The starting design was an 82-residue minibinder set against a four helix bundle sensory module for signal transduction from Pseudomonadota.

Target sequence: MKTFARWLRRNMLVPLLLVLGAGAAATIYQSMEIDALGYRQLQNAYKTGSSAFQARVAEAMQNGTVSRWERTALLRQYWSESHALAVELEVGEIAAERQALAALVGGQEGHS

Starting binder sequence: HELEKLREKLRKKLLKQAERFLKRLRKRAEEKGDDSMNDENYAKKFKNITYHIDLAADIAAENGEEPELSAAGDNTVIIHAV

Co-folded model of the target and the binder:
Amino acid sequence: MKTFARWLRRNMLVPLLLVLGAGAAATIYQSMEIDALGYRQLQNAYKTGSSAFQARVAEAMQNGTVSRWERTALLRQYWSESHALAVELEVGEIAAERQALAALVGGQEGHS
Amino acid sequence: HELEKLREKLRKKLLKQAERFLKRLRKRAEEKGDDSMNDENYAKKFKNITYHIDLAADIAAENGEEPELSAAGDNTVIIHAV
Repeated sequence: MKTFARWLRRNMLVPLLLVLGAGAAATIYQSMEIDALGYRQLQNAYKTGSSAFQARVAEAMQNGTVSRWERTALLRQYWSESHALAVELEVGEIAAERQALAALVGGQEGHS
Repeated sequence: HELEKLREKLRKKLLKQAERFLKRLRKRAEEKGDDSMNDENYAKKFKNITYHIDLAADIAAENGEEPELSAAGDNTVIIHAV
């Protein structure tokens, strides 16, 4: 118990680590790559979006993939400008849809 | 509380509209003898629509808008608030 009196500082850290762990799990979920449907939706939005929206999509595609929270933020911006969302019911494979978005963005040529 | 109730109301409205659209699409596919709207594909399309309905209902409720779902083609729906 006496050596665990110094453990008191670690007890203050344990609740902090639990909070950080929960935050890390939520961050990991929101950082997961979107599905093929998400990429197709961004393609449609990009084709009709403002120059500012298009620039944000290009920025999100710099890593080669788009995360769930990036998709949500992009679509909220698109909705604020267009007040609509187009939803495709059939889409291709995720790699094909990702590449199609990358091609639309245009600024990512030369990646190998 | 009240925002959550509004969001759920709008979500239910959009889901009902999506269901009507998918049922019409399935009926049309059956008339063509097309297997594109079998039970598996119907479920996938419904899931894909509901994912976007949740986002649209959330945004529309925050903005005080009344969203609508309409067909833009055989495989495209538009959720809009104008």

Every statement about binding here comes from a prediction of the interface, with structures and outcomes computed rather than measured.

The binder's second helix lay across the target's helices, touching target Leu37, Gln41, Arg71, Leu75, Arg76 and Trp79. Its second strand and the flanking loops paired, backbone to backbone, with the target segment from His83 to Leu89. Binder Phe21, Lys45 and Ile49 gathered around target Leu89, and Lys45 also formed a salt bridge with target Glu90.

The first variant, Y51K/V77A, was predicted to be tolerated. In the second helix, binder Tyr51 had hydrogen-bonded to target Arg71, whereas lysine paired with target Asp35. On the strand, Ala77 lost valine's packing against target Val87 but kept the backbone hydrogen bond, which needs no particular side chain. Neither mutation was kept.

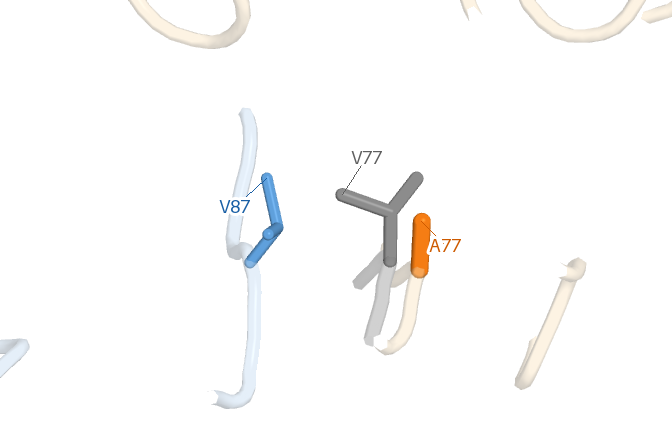
V77A beside target Val87, with the old side chain in gray, the new one in orange and the target in blue. Each close-up shows one of several predicted models, with close polar atoms joined by dashes; some don't hold up in repeat predictions, and the text doesn't count them.

E62N/I79L left predicted affinity about the same and was set aside. Binder Asn62 gave up glutamate's salt bridge with target Arg76, while Leu79 rested against target Val87 instead of Trp79. Binder Asn48 gained a hydrogen bond to the backbone of target Leu89, which may have offset the losses.

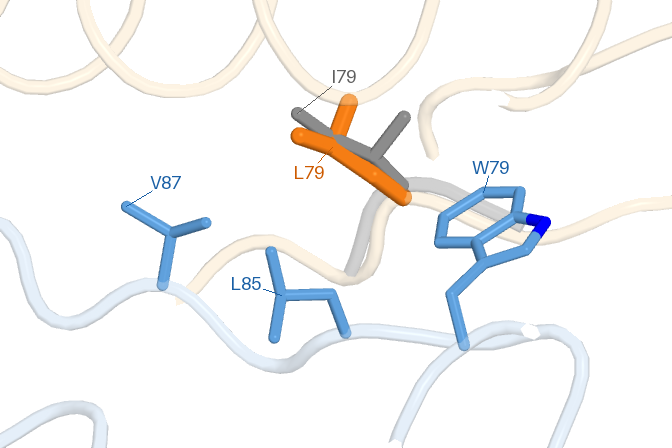
I79L with target Trp79, Leu85 and Val87.

K44R was predicted to be neutral and was not retained. Lys44, in the binder's second helix, had no stable partner on the target, and the longer arginine only grazed target Leu89.

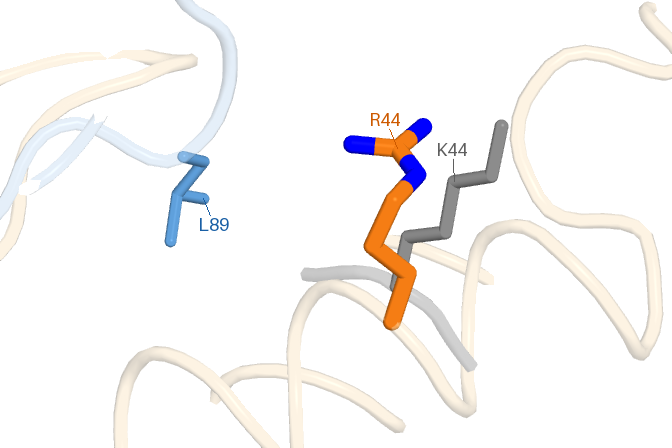
K44R near target Leu89.

K45L/A56G/E65M was predicted to impair binding and was discarded. No reliable pose emerged, so any explanation rests on the old contacts: binder Lys45 with target Leu89 and Glu90, Ala56 with target Trp79, and Glu65 with target Trp79 and His83. Lost polar bonds could have contributed, as could glycine's tendency to loosen a helix.

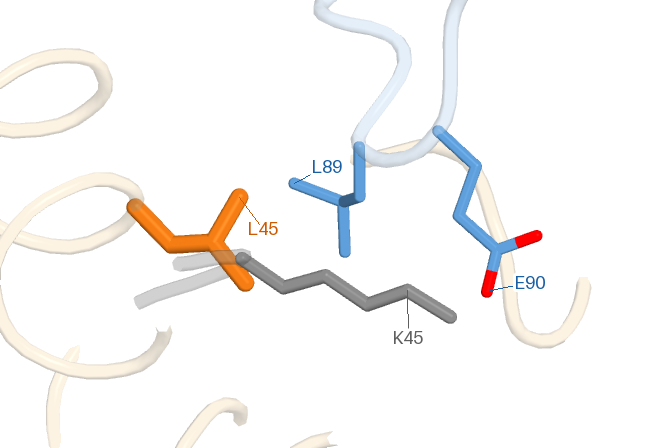
K45L with target Leu89 and Glu90.

With E65D, predicted affinity hardly moved, and the starting design stayed in place. The shorter acid in this binder loop still hydrogen-bonded to target Trp79 but no longer to His83, suggesting that the latter bond was dispensable here.

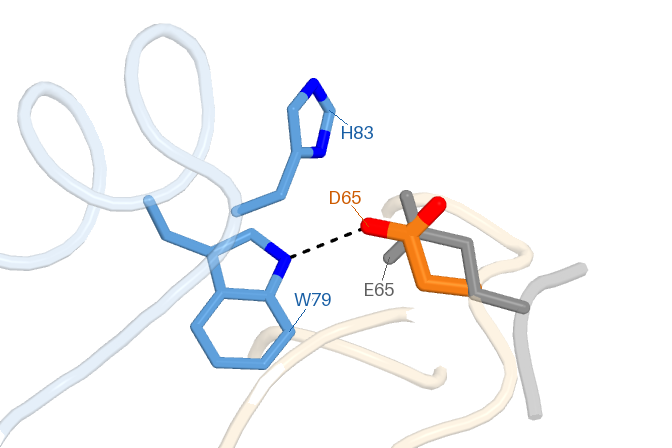
E65D with target Trp79 and His83.

Y51R/H52Q/V77A was predicted to improve binding and became the best design so far. Binder Arg51 left target Arg71, a like charge, to form a salt bridge with target Asp35 and lie against Leu37. Binder Gln52 exchanged histidine's hydrogen bond to target Gln41 for one to the backbone of target Glu88, while Ala77 stayed paired with target Val87. Since the similar Y51K/V77A had been neutral, glutamine or arginine may have made the difference, but neither was tested alone.

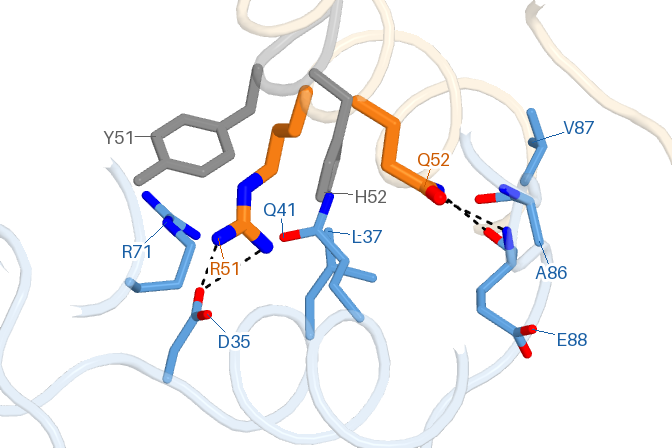
H52Q and Y51R among target Asp35, Leu37, Gln41, Arg71, Val87 and Glu88.

For E65L/I79F/A81L, predicted affinity was far lower, and the variant was dropped. Binder Leu65 could not replace glutamate's hydrogen bond to target Trp79. Binder Phe79 and Leu81 both touched that tryptophan and kept their backbone pairing. Crowding around the ring is possible, but the contacts do not explain so large a fall.

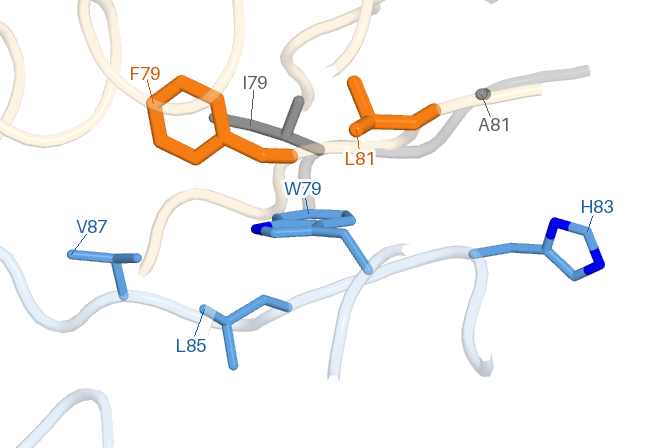
I79F and A81L with target Trp79, His83, Leu85 and Val87.

F21Y/L22S/Q52L was predicted to be damaging and was not kept. In the binder's first helix, Tyr21 still met target Leu89, but the small, polar Ser22 lost leucine's contact with it. Binder Leu52 lay against target Leu85 and Val87, with no side-chain donor for the backbone of target Glu88. Either loss might have mattered.

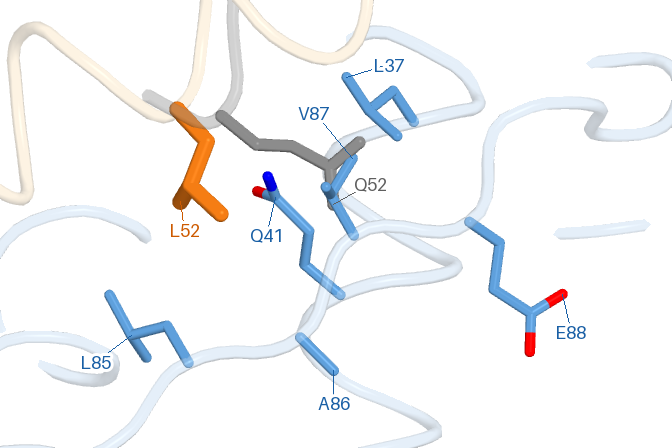
Q52L among target Leu37, Leu85, Val87 and Glu88.

A77I/H80Y/A81Q lowered predicted affinity and was rejected. These residues, in and just beyond the binder's strand, kept their respective contacts with target Val87, Ala84 and His83. Elsewhere, binder Gln52 switched its hydrogen bond from target Glu88 to Gln41, and binder Leu22 and Ile49 lost some nonpolar contact. The bulkier side chains may have shifted how the binder sat.

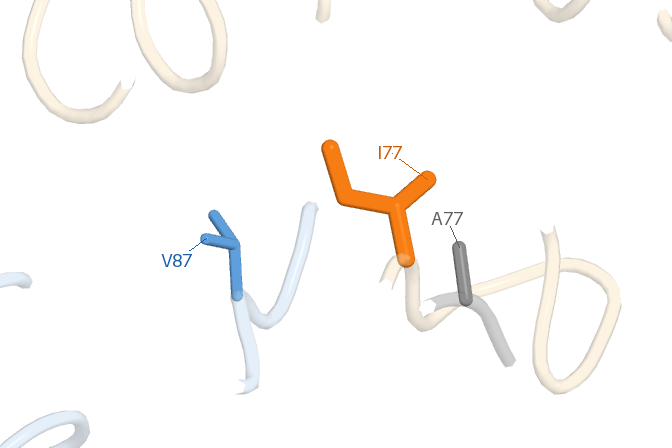
A77I against target Val87.

L22I/L55I/N75D was predicted to be tolerated, leaving the best design so far unchanged. Binder Ile22 lost touch with target Leu89, while Ile55 kept contact with target Leu75 and added Arg71. Binder loop position 75 only brushed target Leu89, whether amide or acid.

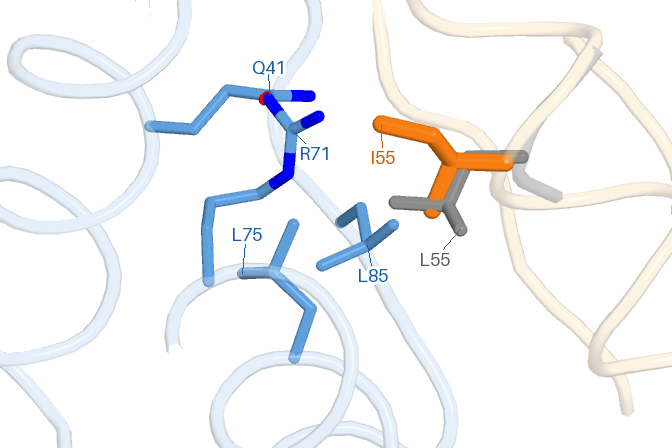
L55I with target Gln41, Arg71, Leu75 and Leu85.

N48E/I49N was predicted to impair binding severely and was discarded. Binder Asn48 had hydrogen-bonded to the backbone of target Leu89, and Ile49 had nestled against target Val87 and Leu89. Their replacements made only glancing contact. Placing a charge and a polar amide by this nonpolar patch was probably unfavorable, though their shares cannot be separated.

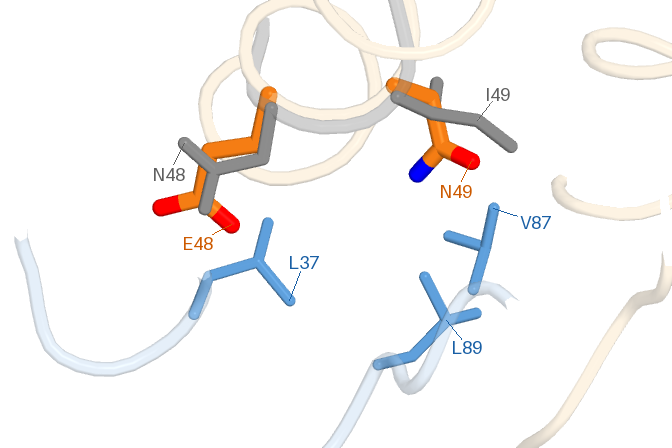
N48E and I49N with target Leu37, Val87 and Leu89, the old binder overlaid on the new pose.

D58E made little difference to predicted affinity and was not adopted. The extra methylene let this acid in the binder's second helix form a salt bridge with target Arg76, which aspartate had hardly reached. Such a pair may gain little over leaving both charges in water.

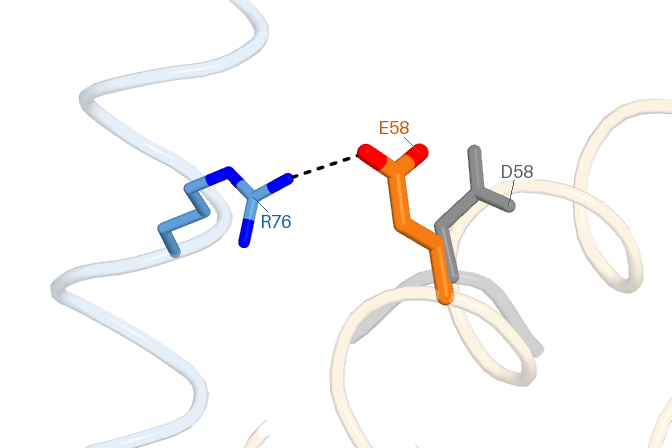
D58E beside target Arg76.

K45R/I78K was predicted to be tolerated but was not carried forward. Binder Arg45 reproduced lysine's packing and its salt bridge with target Glu90. On the strand, Lys78 gave up isoleucine's contact with target Ala84, which seems to have contributed little.

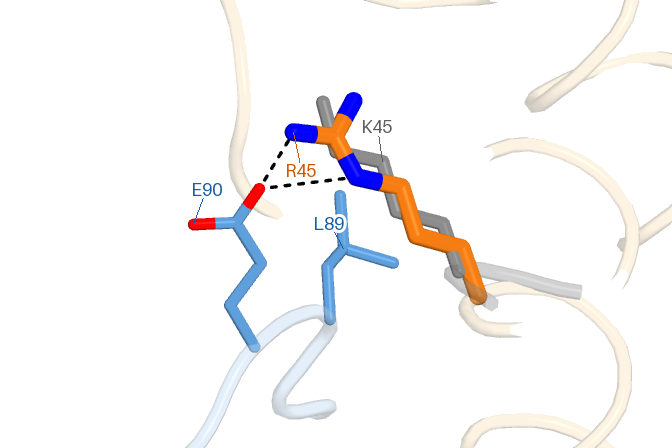
K45R with target Leu89 and Glu90.

With K44R/L55D, predicted affinity was higher, giving a new best design so far. Binder Leu55 had leaned on target Leu75, whereas aspartate hydrogen-bonded to target Gln41 and formed a salt bridge with target Arg71. The earlier neutral result for K44R points toward Asp55 suiting these polar neighbors. However, binder Arg44 now paired with target Glu90, so both mutations may have helped.

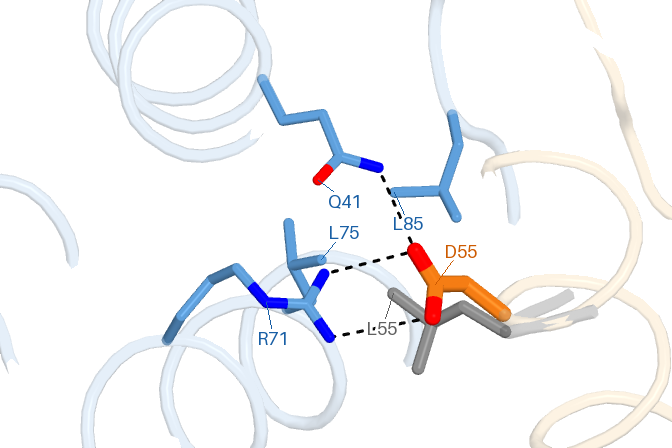
L55D with target Gln41, Arg71, Leu75 and Leu85.

N63H was predicted to be advantageous and was added to the best design so far. Asn63, in the binder's second helix, had scarcely reached target Trp79. Histidine settled against it, and binder Ala60 also came into contact. This mutation acted alone, plausibly because its flat ring covered more of the broad indole surface.

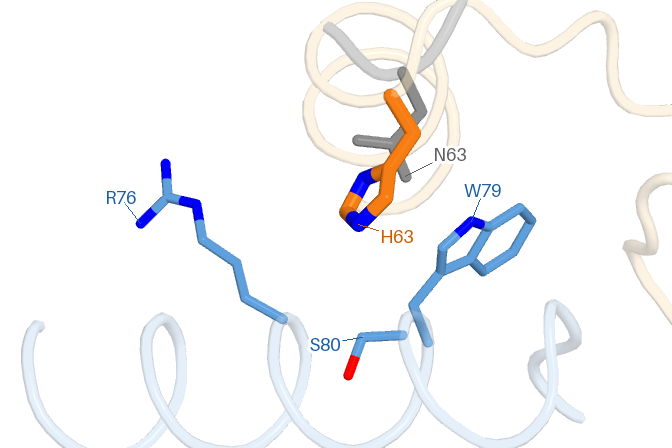
N63H with target Arg76, Trp79 and Ser80.

Q52S/E62T/A77W was predicted to weaken binding and was set aside. Binder Ser52 preserved the hydrogen bond to the backbone of target Glu88 but lost packing against target Leu37 and Glu88. Binder Thr62 lacked the salt bridge to target Arg76. Binder Trp77 reached target Leu89 as Leu22 and Lys45 of the binder lost it, suggesting that the large ring displaced them.

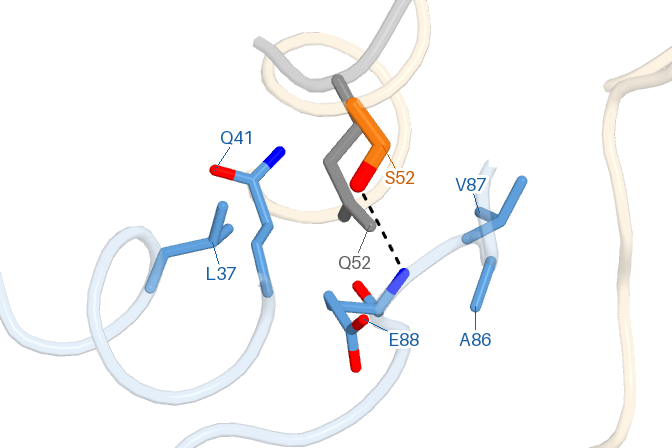
Q52S among target Leu37, Gln41, Val87 and Glu88.

For Q52N/D55S, predicted affinity was much lower, and neither mutation was kept. The shorter binder Asn52 bonded to target Gln41 and lost target Leu37 and Glu88. Binder Ser55 offered target Arg71 a hydrogen bond in place of a salt bridge and no longer bonded to target Gln41. Reduced reach, lost charge or both were probably responsible.

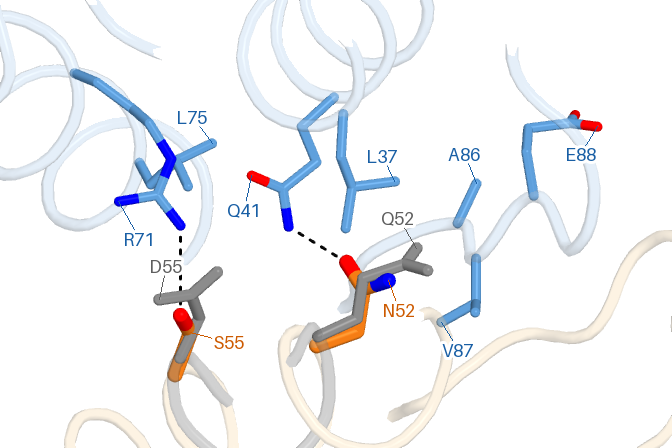
Q52N and D55S among target Leu37, Gln41, Arg71, Val87 and Glu88.

R44H/I49M/I79E was predicted to be highly damaging and was rejected. The complex could not be modelled with confidence, so the new contacts are unknown. Binder Arg44 had paired with target Glu90, Ile49 had covered target Val87 and Leu89, and Ile79 had touched target Trp79 and Val87. A carboxylate in that last nonpolar site is a plausible but unproven cause.

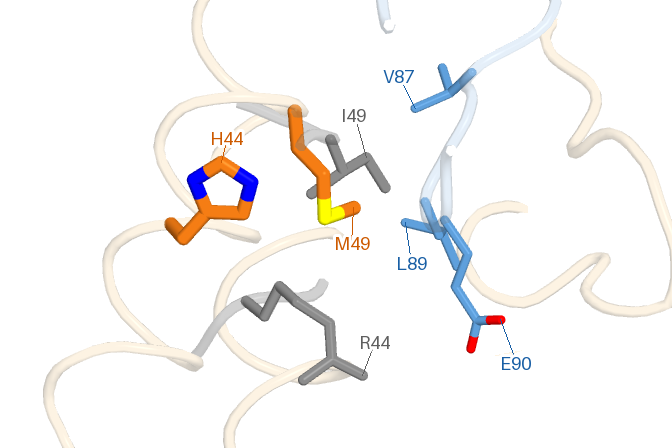
I49M and R44H with target Val87, Leu89 and Glu90.

The best design overall carried K44R/Y51R/H52Q/L55D/N63H/V77A. Its interface was modelled with confidence, and it was predicted to bind far better than the start.

Final binder sequence: HELEKLREKLRKKLLKQAERFLKRLRKRAEEKGDDSMNDENYARKFKNITRQIDDAADIAAEHGEEPELSAAGDNTAIIHAV

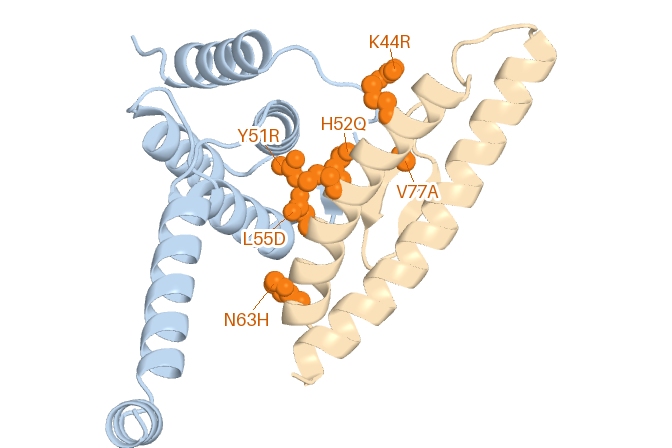
The final complex, with the target pale blue, the binder pale orange and side chains that differ from the start as orange spheres.

Taken together, the predictions favored a binder whose second helix matched the target's polar groups: Arg51 for target Asp35, Asp55 for target Gln41 and Arg71, and positive side chains at 44 and 45 for target Glu90. Glutamine suited binder position 52, apparently because it reached both target Leu37 and the Glu88 backbone. The target's nonpolar surfaces were best covered by binder Ile49 at target Val87 and Leu89, and by binder His63 and Ile79 at target Trp79. Backbone pairing through binder positions 77, 79 and 81, with alanine at both ends, and the hydrogen bond from binder Asn48 completed the favored arrangement.

The predictions allowed some freedom at binder positions 58, 62 and 78, and either acid at 65. They disfavored variants that put polar or charged residues at 49 or 79, added bulk at 77 or 81, replaced Gln52, or made position 65 nonpolar, although each of these warnings came from mutations made in combination.